User: An arginine juts from a strand of my target, a DUF1854 domain-containing protein, and aromatic rings from my 66-residue minibinder lie against it.

Target: MTRSDWIEHRRPDGELVGWLEPDGDGFHVVDLLGRRHTSAPVDYAEAERALEELGIGYLADRYSLQLEDGTERRVRISEVSLEGVVVLADDFGTAAVIGANPDSYELPFPAPAELRSLDAASLPRDLLP

Starting binder: QLTIKIKNLRKIDGDDQYKADVILIDKDGNEKYYKGPFARLLEPDGTLFIFIRLDDKYKIFWARIN

Predicted starting complex, target first:
Amino acid sequence: MTRSDWIEHRRPDGELVGWLEPDGDGFHVVDLLGRRHTSAPVDYAEAERALEELGIGYLADRYSLQLEDGTERRVRISEVSLEGVVVLADDFGTAAVIGANPDSYELPFPAPAELRSLDAASLPRDLLP
Amino acid sequence: QLTIKIKNLRKIDGDDQYKADVILIDKDGNEKYYKGPFARLLEPDGTLFIFIRLDDKYKIFWARIN
């Protein structure tokens, strides 16, 4: 998978919301974590609509990170870029607290499957063809 | 401890999506000023998430709003 083919999509206000990844005559929907939200390509207008509906608010979700020893840690996203994803431990009410020094985990881009949104289980399914 | 001052909060397209001017103040009184970062409010607990975008990078801050 090469990112050189990705087409940036921005909301009308200019805010980057993700990418369209060409596949034949259609596109996959790729979010800011680099995750594909389509199992089969969709047309251009549908891909744009899906990215705009997705927005960037999911970056503020609660996440679970599965560690190498098989345990899971609650985390929140602190930074995301094409170079990687930084998450901070969030043992409910402790991450993001000023003065706290939560554990930090540096993850690759695209974000690995071990990082899963705990809030995404209730998301609409219109992003899955 | 991080104090967040919010100015010029305005709604943009979509639910719970905003822009604001934000001043972050650390425990020593040092200030960082951000003009127009994207923000999302989580109403039940009053947590504000602030998305500061620099080129292709998003940094996310969150703190409780007083």

How do they fit together?

Model: That is target R76, met by binder F49 and W62. The binder's fifth strand pairs with the target backbone at S78 and V80, while binder F51 covers target I56, L59 and A60. Every structure and binding verdict here is computed, not measured. Each trial is compared with the parent, the best design so far.

User: Binder I60 rests on target L59 and I77 and pairs with the backbone of S78. Is I60W an upgrade?

Model: No, a predicted downgrade, so I60 stays. The variant has no reliable pose. Tryptophan is probably too bulky for a spot where the strands must lie close together.

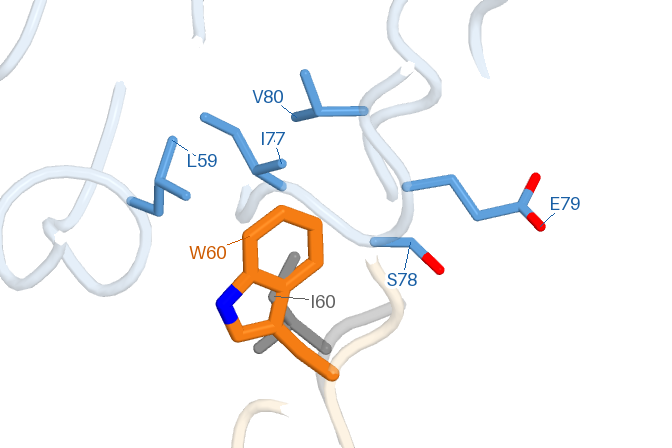
I60W beside target L59, I77 and S78, with the old side chain gray, the new one orange and target residues blue. Dashes in these pictures mark polar contacts in a single prediction; only those that persist from model to model count as bonds in the text.

User: Binder Y58 hydrogen-bonds to target E15 and the L16 and V80 backbones, and touches L32, I56, L59 and V80. Could Y58Q give a tighter hold?

Model: No, a looser hold is predicted, and Y58 remains. No convincing complex emerges. Glutamine can hydrogen-bond, but presumably cannot replace the ring among those nonpolar side chains.

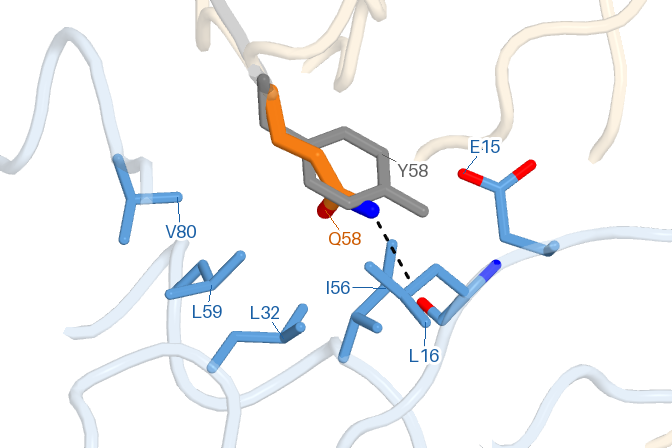
Y58Q with target E15, L16, L32, I56, L59 and V80.

User: Binder R40 lies against target G57 and hydrogen-bonds to its backbone, while binder F51 covers target I56, L59 and A60. Does R40P/F51Y compromise binding?

Model: Yes, it compromises predicted binding, and the parent stands. The binder's placement becomes uncertain. Proline may distort its strand, or the tyrosine hydroxyl may be buried without a partner; the trial cannot separate these.

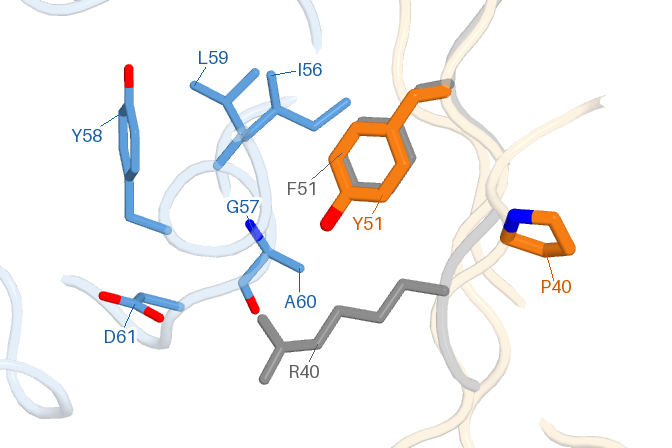
R40P/F51Y with the target stretch from I56 to D61.

User: Binder Q17 hydrogen-bonds to target R11, and binder E43 has no lasting contact. Binder W62 touches target R76, L88 and A95, bonding to the A95 backbone. Would Q17D/E43L/W62F outcompete the parent?

Model: Plausibly not; they look evenly matched in prediction, so the parent stays. Binder D17 and L43 have no steady partner, F62 keeps only target R76, and binder F49 shifts from there to target L59. The lost hydrogen bonds seem dispensable.

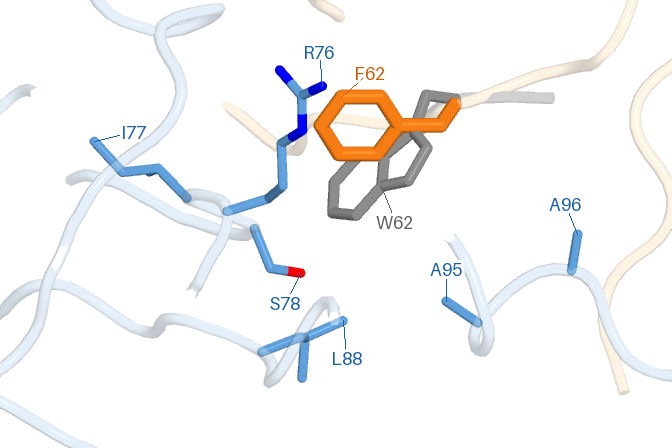
W62F with target R76, L88 and A95.

User: Binder Q1 grazes target I98, binder F38 touches target I56, binder R40 bonds to target G57, and binder Y58 sits among target L32, I56, L59 and V80. I'm deciding whether to order Q1A/F38W/R40Y/Y58S. Does it bind better or worse?

Model: Worse; predicted binding drops, and no edit is kept. There is no dependable pose. Losing the Y58 ring is a likely contributor, given Y58Q, though the other edits may also hurt.

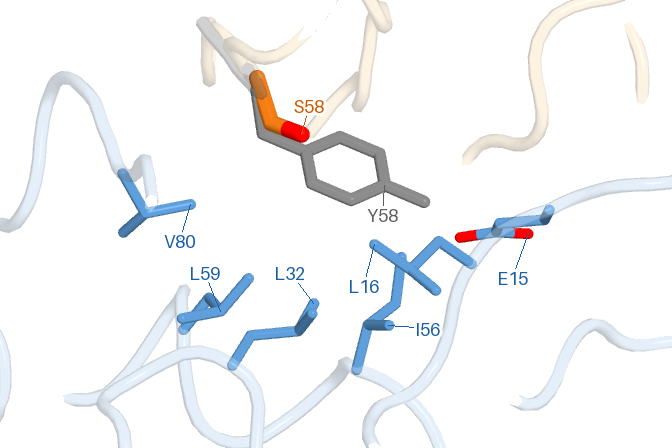
Y58S with target L16, L32, I56, L59 and V80.

User: Binder R53 touches target L16 and sits near the positive target R10. Does R53Y bind less or more avidly?

Model: More avidly, by prediction, and it becomes the parent. Y53 retains the contact with target L16, although binder Y58 loses its hydrogen bond to target E15. The gain likely comes from removing charge repulsion while keeping the leucine covered.

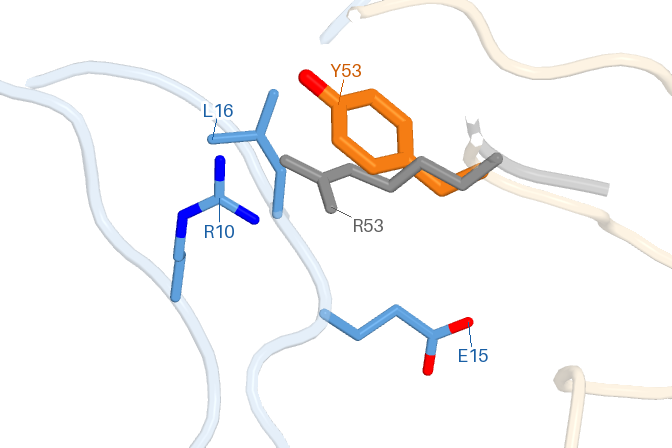
R53Y with target R10, E15 and L16.

User: Binder D45 has no steady partner, and binder K59 touches target E79. Binder W62 now meets target R76, I77, S78 and L88 and hydrogen-bonds to D90. Is D45I/K59R/W62P an upgrade?

Model: Yes, a predicted upgrade, and all three carry forward. The pose shifts: binder I45 reaches target F92, R59 stays on target E79, and P62 touches target R76. Binder F38 gains contacts with target E15 and G57. The new nonpolar loop contact or the changed seating may help, but no edit earns sole credit.

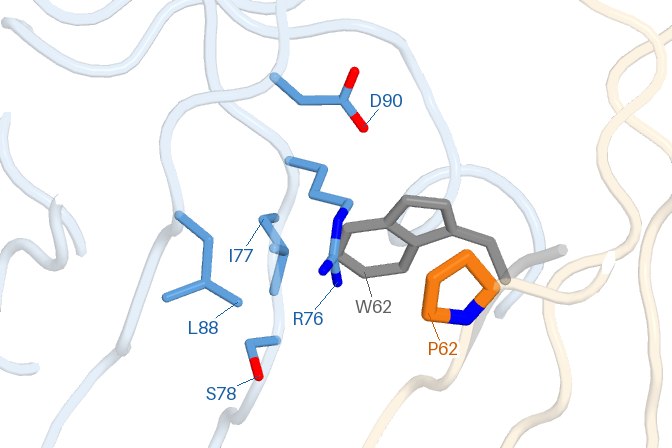
W62P with target R76, I77, S78, L88 and D90.

User: Binder F38 lies over target I56 and G57, with a backbone hydrogen bond to E15. Could F38W tighten the hold?

Model: No, the modelled hold is looser, so F38 stays. W38 touches target R11 and bonds to E15 but leaves I56 and G57, and binder K19 loses its salt bridge to target E15. The larger ring apparently gives up the helix and disturbs a neighbouring charge pair.

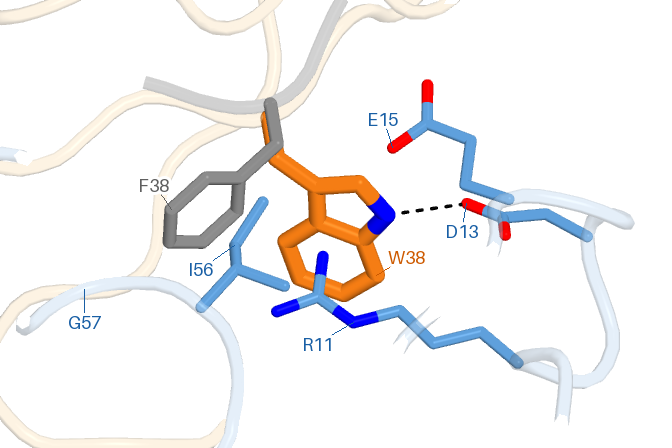
F38W with target R11, D13, E15, I56 and G57.

User: Binder P44 touches target R62, and binder D56 brushes target S81. Binder K57 meets target S81 and salt-bridges E79, while binder Y58 engages target L16, L32, I56 and V80. Does P44I/D56G/K57L/Y58A compromise binding?

Model: Yes, severely in the prediction, and the parent is retained. The variant cannot be placed with confidence. Stripping both the ring and the charge from the start of the pairing strand could explain this, though the loop edits may contribute.

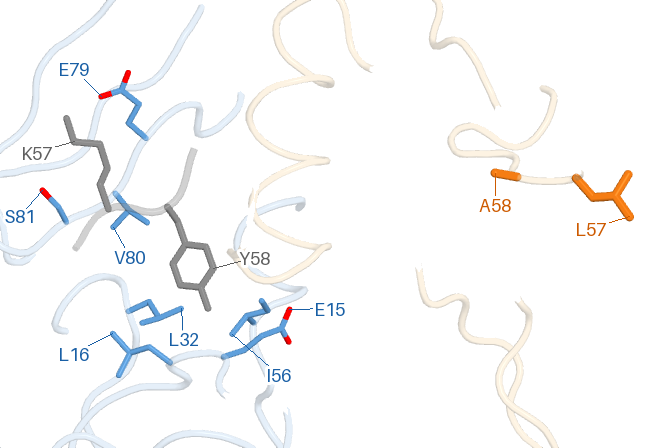
K57L/Y58A laid onto the parent's pose, with target L16, L32, I56, E79, V80 and S81.

User: Binder K19 salt-bridges target D13 and E15, and binder F61 has no regular contact. Would K19R/F61Y outcompete the parent?

Model: Yes, the prediction suggests it would, making it the new parent. Binder R19 keeps those bridges despite lying near target R11, while Y61 remains unengaged. Arginine's broad charged group may span the acids better, but an indirect effect of Y61 is possible.

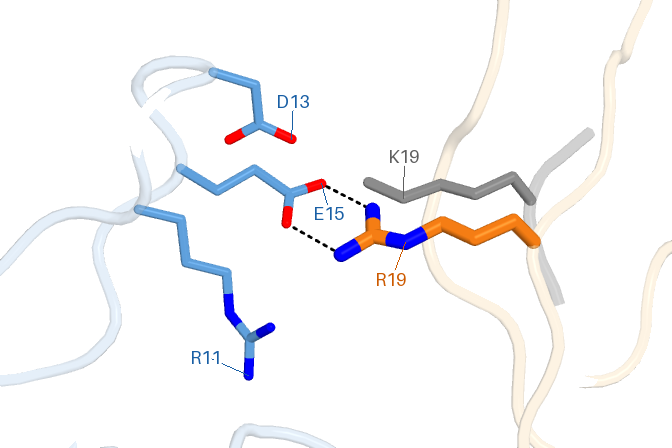
K19R with target R11, D13 and E15.

User: Binder R19 bridges target D13 and E15, binder F38 covers target I56 and G57, and binder R64 has no stable contact. Before I order R19E/F38I/R64M, does it bind better or worse?

Model: Far worse; computed binding drops sharply, and the edits are discarded. None of the new residues holds a target contact, and binder F49 loses target R76. Glutamate is probably repelled by the acidic loop, and isoleucine may not reach the helix as the ring does.

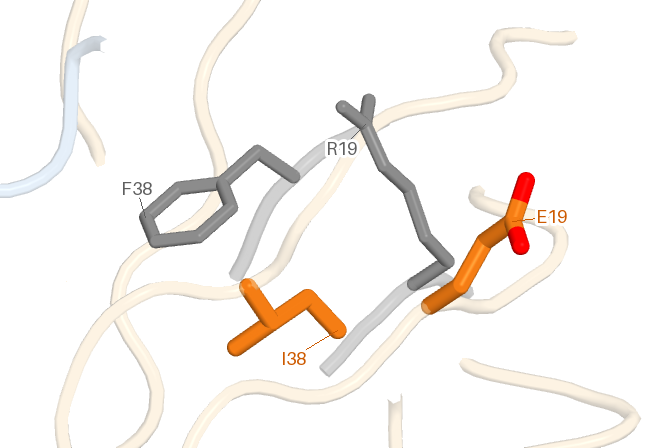
R19E/F38I with the parent laid onto the new pose and no target residue near enough to draw.

User: Binder E43 makes no persistent contact, and binder T47 only skims target A95. Does E43P/T47I bind less or more avidly?

Model: About equally avidly, as modelled, so the parent stays. Neither new residue settles against the target, which may be why little changes.

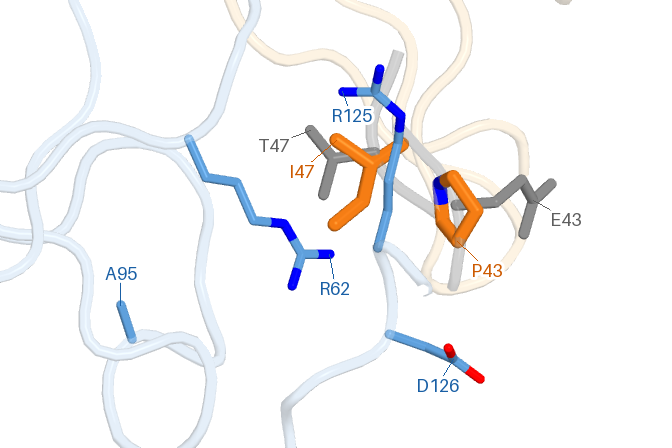
E43P/T47I with target R62, A95, R125 and D126.

User: Binder R40 bonds to the target G57 backbone, touches A60 and salt-bridges D61. Binder L42 leans on target R62. Is R40K/L42D an upgrade?

Model: No, more of a predicted sidegrade, and it is not adopted. Binder K40 keeps only target A60, while D42 forms a salt bridge with target R76. The new bridge may offset the loss of the arginine's polar contacts.

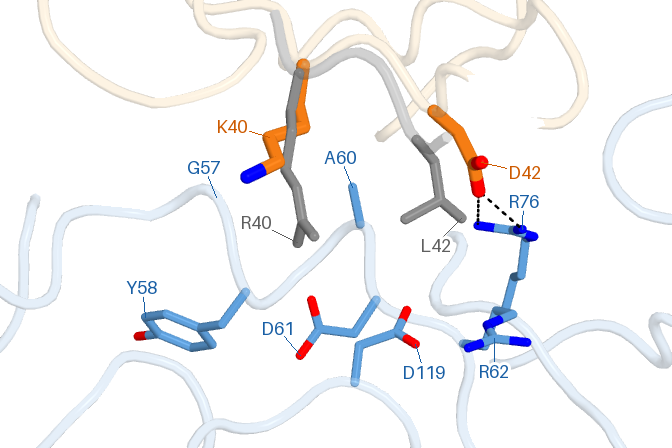
R40K/L42D with target G57, A60, D61, R62 and R76.

User: Binder P62 sits against target R76. Could P62H give a tighter hold?

Model: No, a much looser hold is predicted, so P62 remains. Histidine finds no steady partner, binder F38 loses target G57, and binder R40 loses target A60. Proline's compact, constrained shape may help seat this version of the binder.

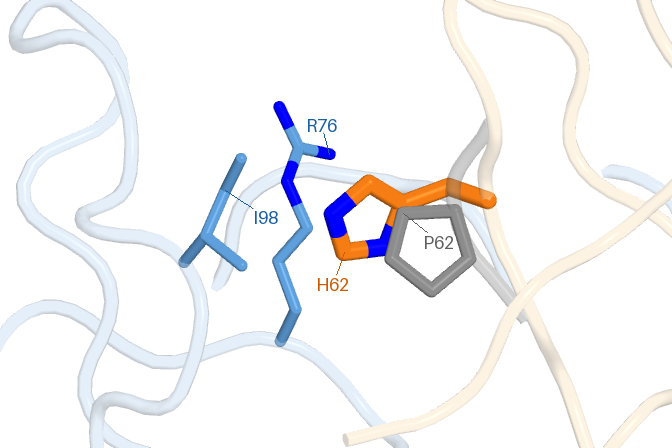
P62H with target R76 and I98.

User: Binder K5 and D15 have no lasting contacts, binder L42 touches target R62, and binder T47 grazes target A95. Does K5I/D15K/L42D/T47I compromise binding?

Model: No, it's a predicted improvement, and all four enter the parent. Binder D42 salt-bridges target R76, which binder P62 releases, and binder I47 and F49 settle on target A95. Binder I5 and K15 stay unengaged. Gaining the bridge while keeping R40 plausibly helps, but no edit is isolated, and L42D and T47I each also appear in an evenly matched variant.

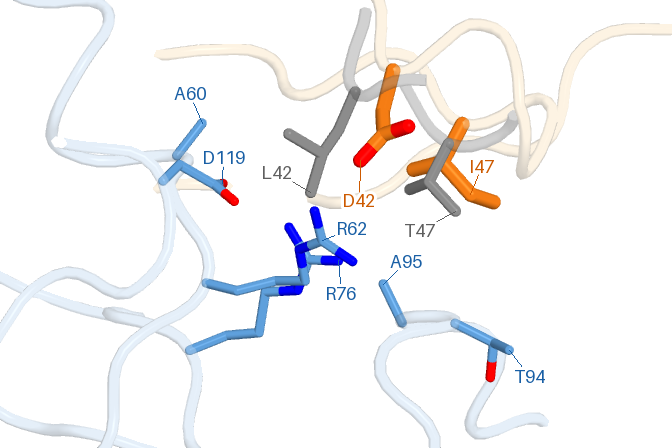
L42D/T47I with target R62, R76, T94 and A95.

User: Binder D13 and N30 lack steady partners, binder R40 engages target G57, A60 and D61, and binder P62 now just brushes target A95. Would D13N/N30K/R40K/P62F outcompete the parent?

Model: No, it is expected to lose, so the parent stands. Binder K40 touches only target G57, and the other new residues hold no contact. Binder I45, I47 and F49 lose their contacts at target T94 and A95. Giving up the arginine's bonds, the proline's shape or both could be responsible.

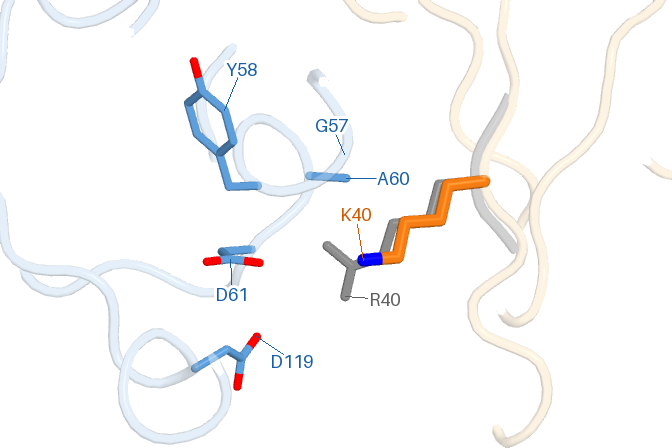
R40K with target G57, A60 and D61.

User: Neither binder L54 nor A63 touches the target consistently. I'm considering ordering L54D/A63V. Does it bind better or worse?

Model: Neither, predicted binding is about the same, and the parent stays. The new residues also remain off the interface. Binder I47 and F49 lose target A95 while binder Y58 gains target L59, which suggests the A95 contacts are not decisive.

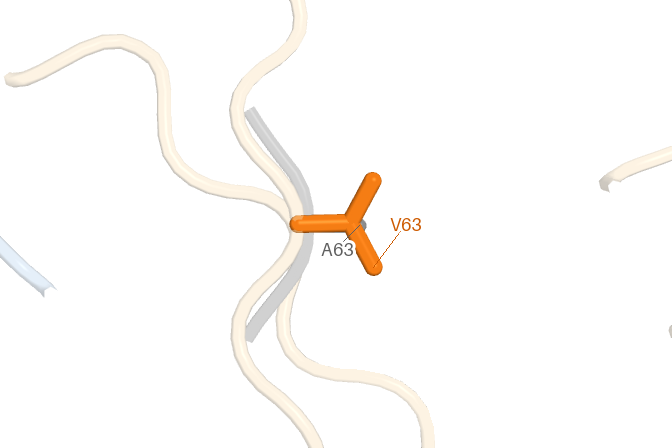
A63V, with no target residue close enough to show.

User: Binder R19 pairs with target D13 and E15, close to R11. Does R19Y bind less or more avidly?

Model: Far less avidly, by prediction, so R19 is kept. Tyrosine makes no steady contact, and the packing at target T94 and A95 disappears too. Together with the R19E variant, this single edit suggests that the acidic loop needs a positive partner here.

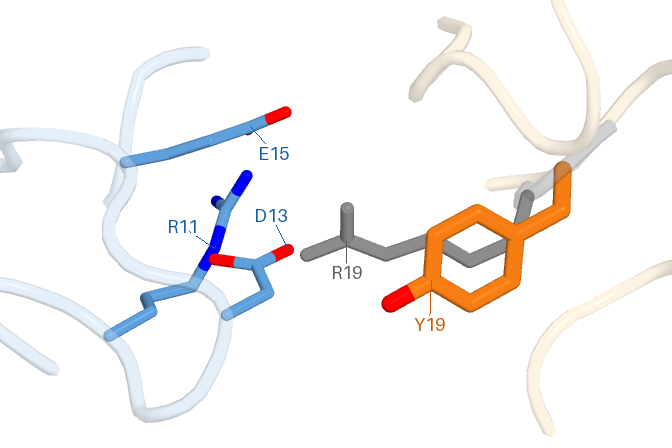
R19Y with target R11, D13 and E15.

User: Binder G36 skims target E15, binder F49 covers target A60, R76 and A95, and binder R59 salt-bridges target E79. Is G36K/F49L/R59N an upgrade?

Model: No, a large predicted downgrade, and it is dropped. Binder K36 bridges to target E15, but binder R19 loses target D13 and E15. Binder L49 keeps target A60 and R76 without A95, and binder N59 only grazes target S78 and E79. The lysine may displace R19, compounding the lost E79 bridge, though the edits are not separated.

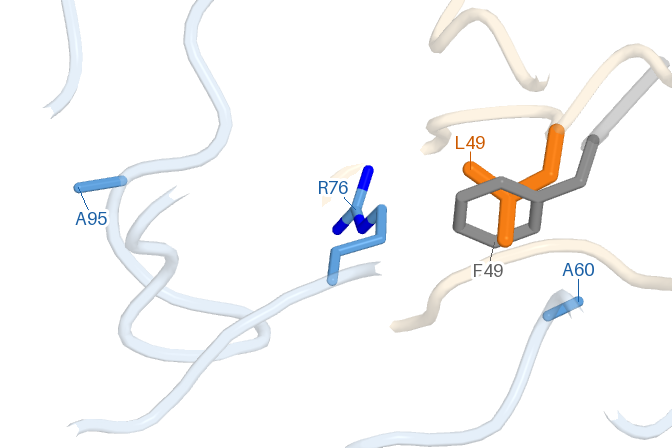
F49L with target A60, R76 and A95.

User: Which design is best overall?

Model: The one carrying K5I/D15K/K19R/L42D/D45I/T47I/R53Y/K59R/F61Y/W62P. It is predicted to bind far better than the start, with a confidently modelled interface.

Final binder: QLTIIIKNLRKIDGKDQYRADVILIDKDGNEKYYKGPFARLDEPIGILFIFIYLDDKYRIYPARIN

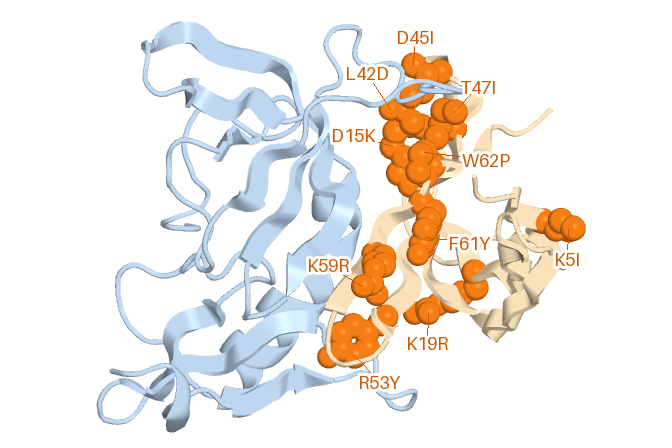
The final complex, with the target pale blue, the binder pale orange and side chains that differ from the start as orange spheres.

User: What does this target want from a binder?

Model: The predictions favor a strand paired with target S78 and V80, with binder Y58 against target L16, L32 and I56, and binder I60 against target L59 and I77. Beside it, binder F38, F49 and F51 cover the target helix from I56 to A60. Binder position 53 does better with tyrosine than arginine beside target R10, and proline suits position 62 in the final pose.

Around that core, they favor complementary charges: binder R19 for target D13 and E15, binder R40 for target D61, binder K57 and R59 for target E79, and binder D56 for target R10. Binder D42 at target R76, and binder I45 and I47 at target T94 and A95, have support only from combined edits.

They argue against small or polar replacements for the ring at binder position 58, tryptophan at 38 or 60, histidine at 62, and anything that removes or displaces the positive charge at 19.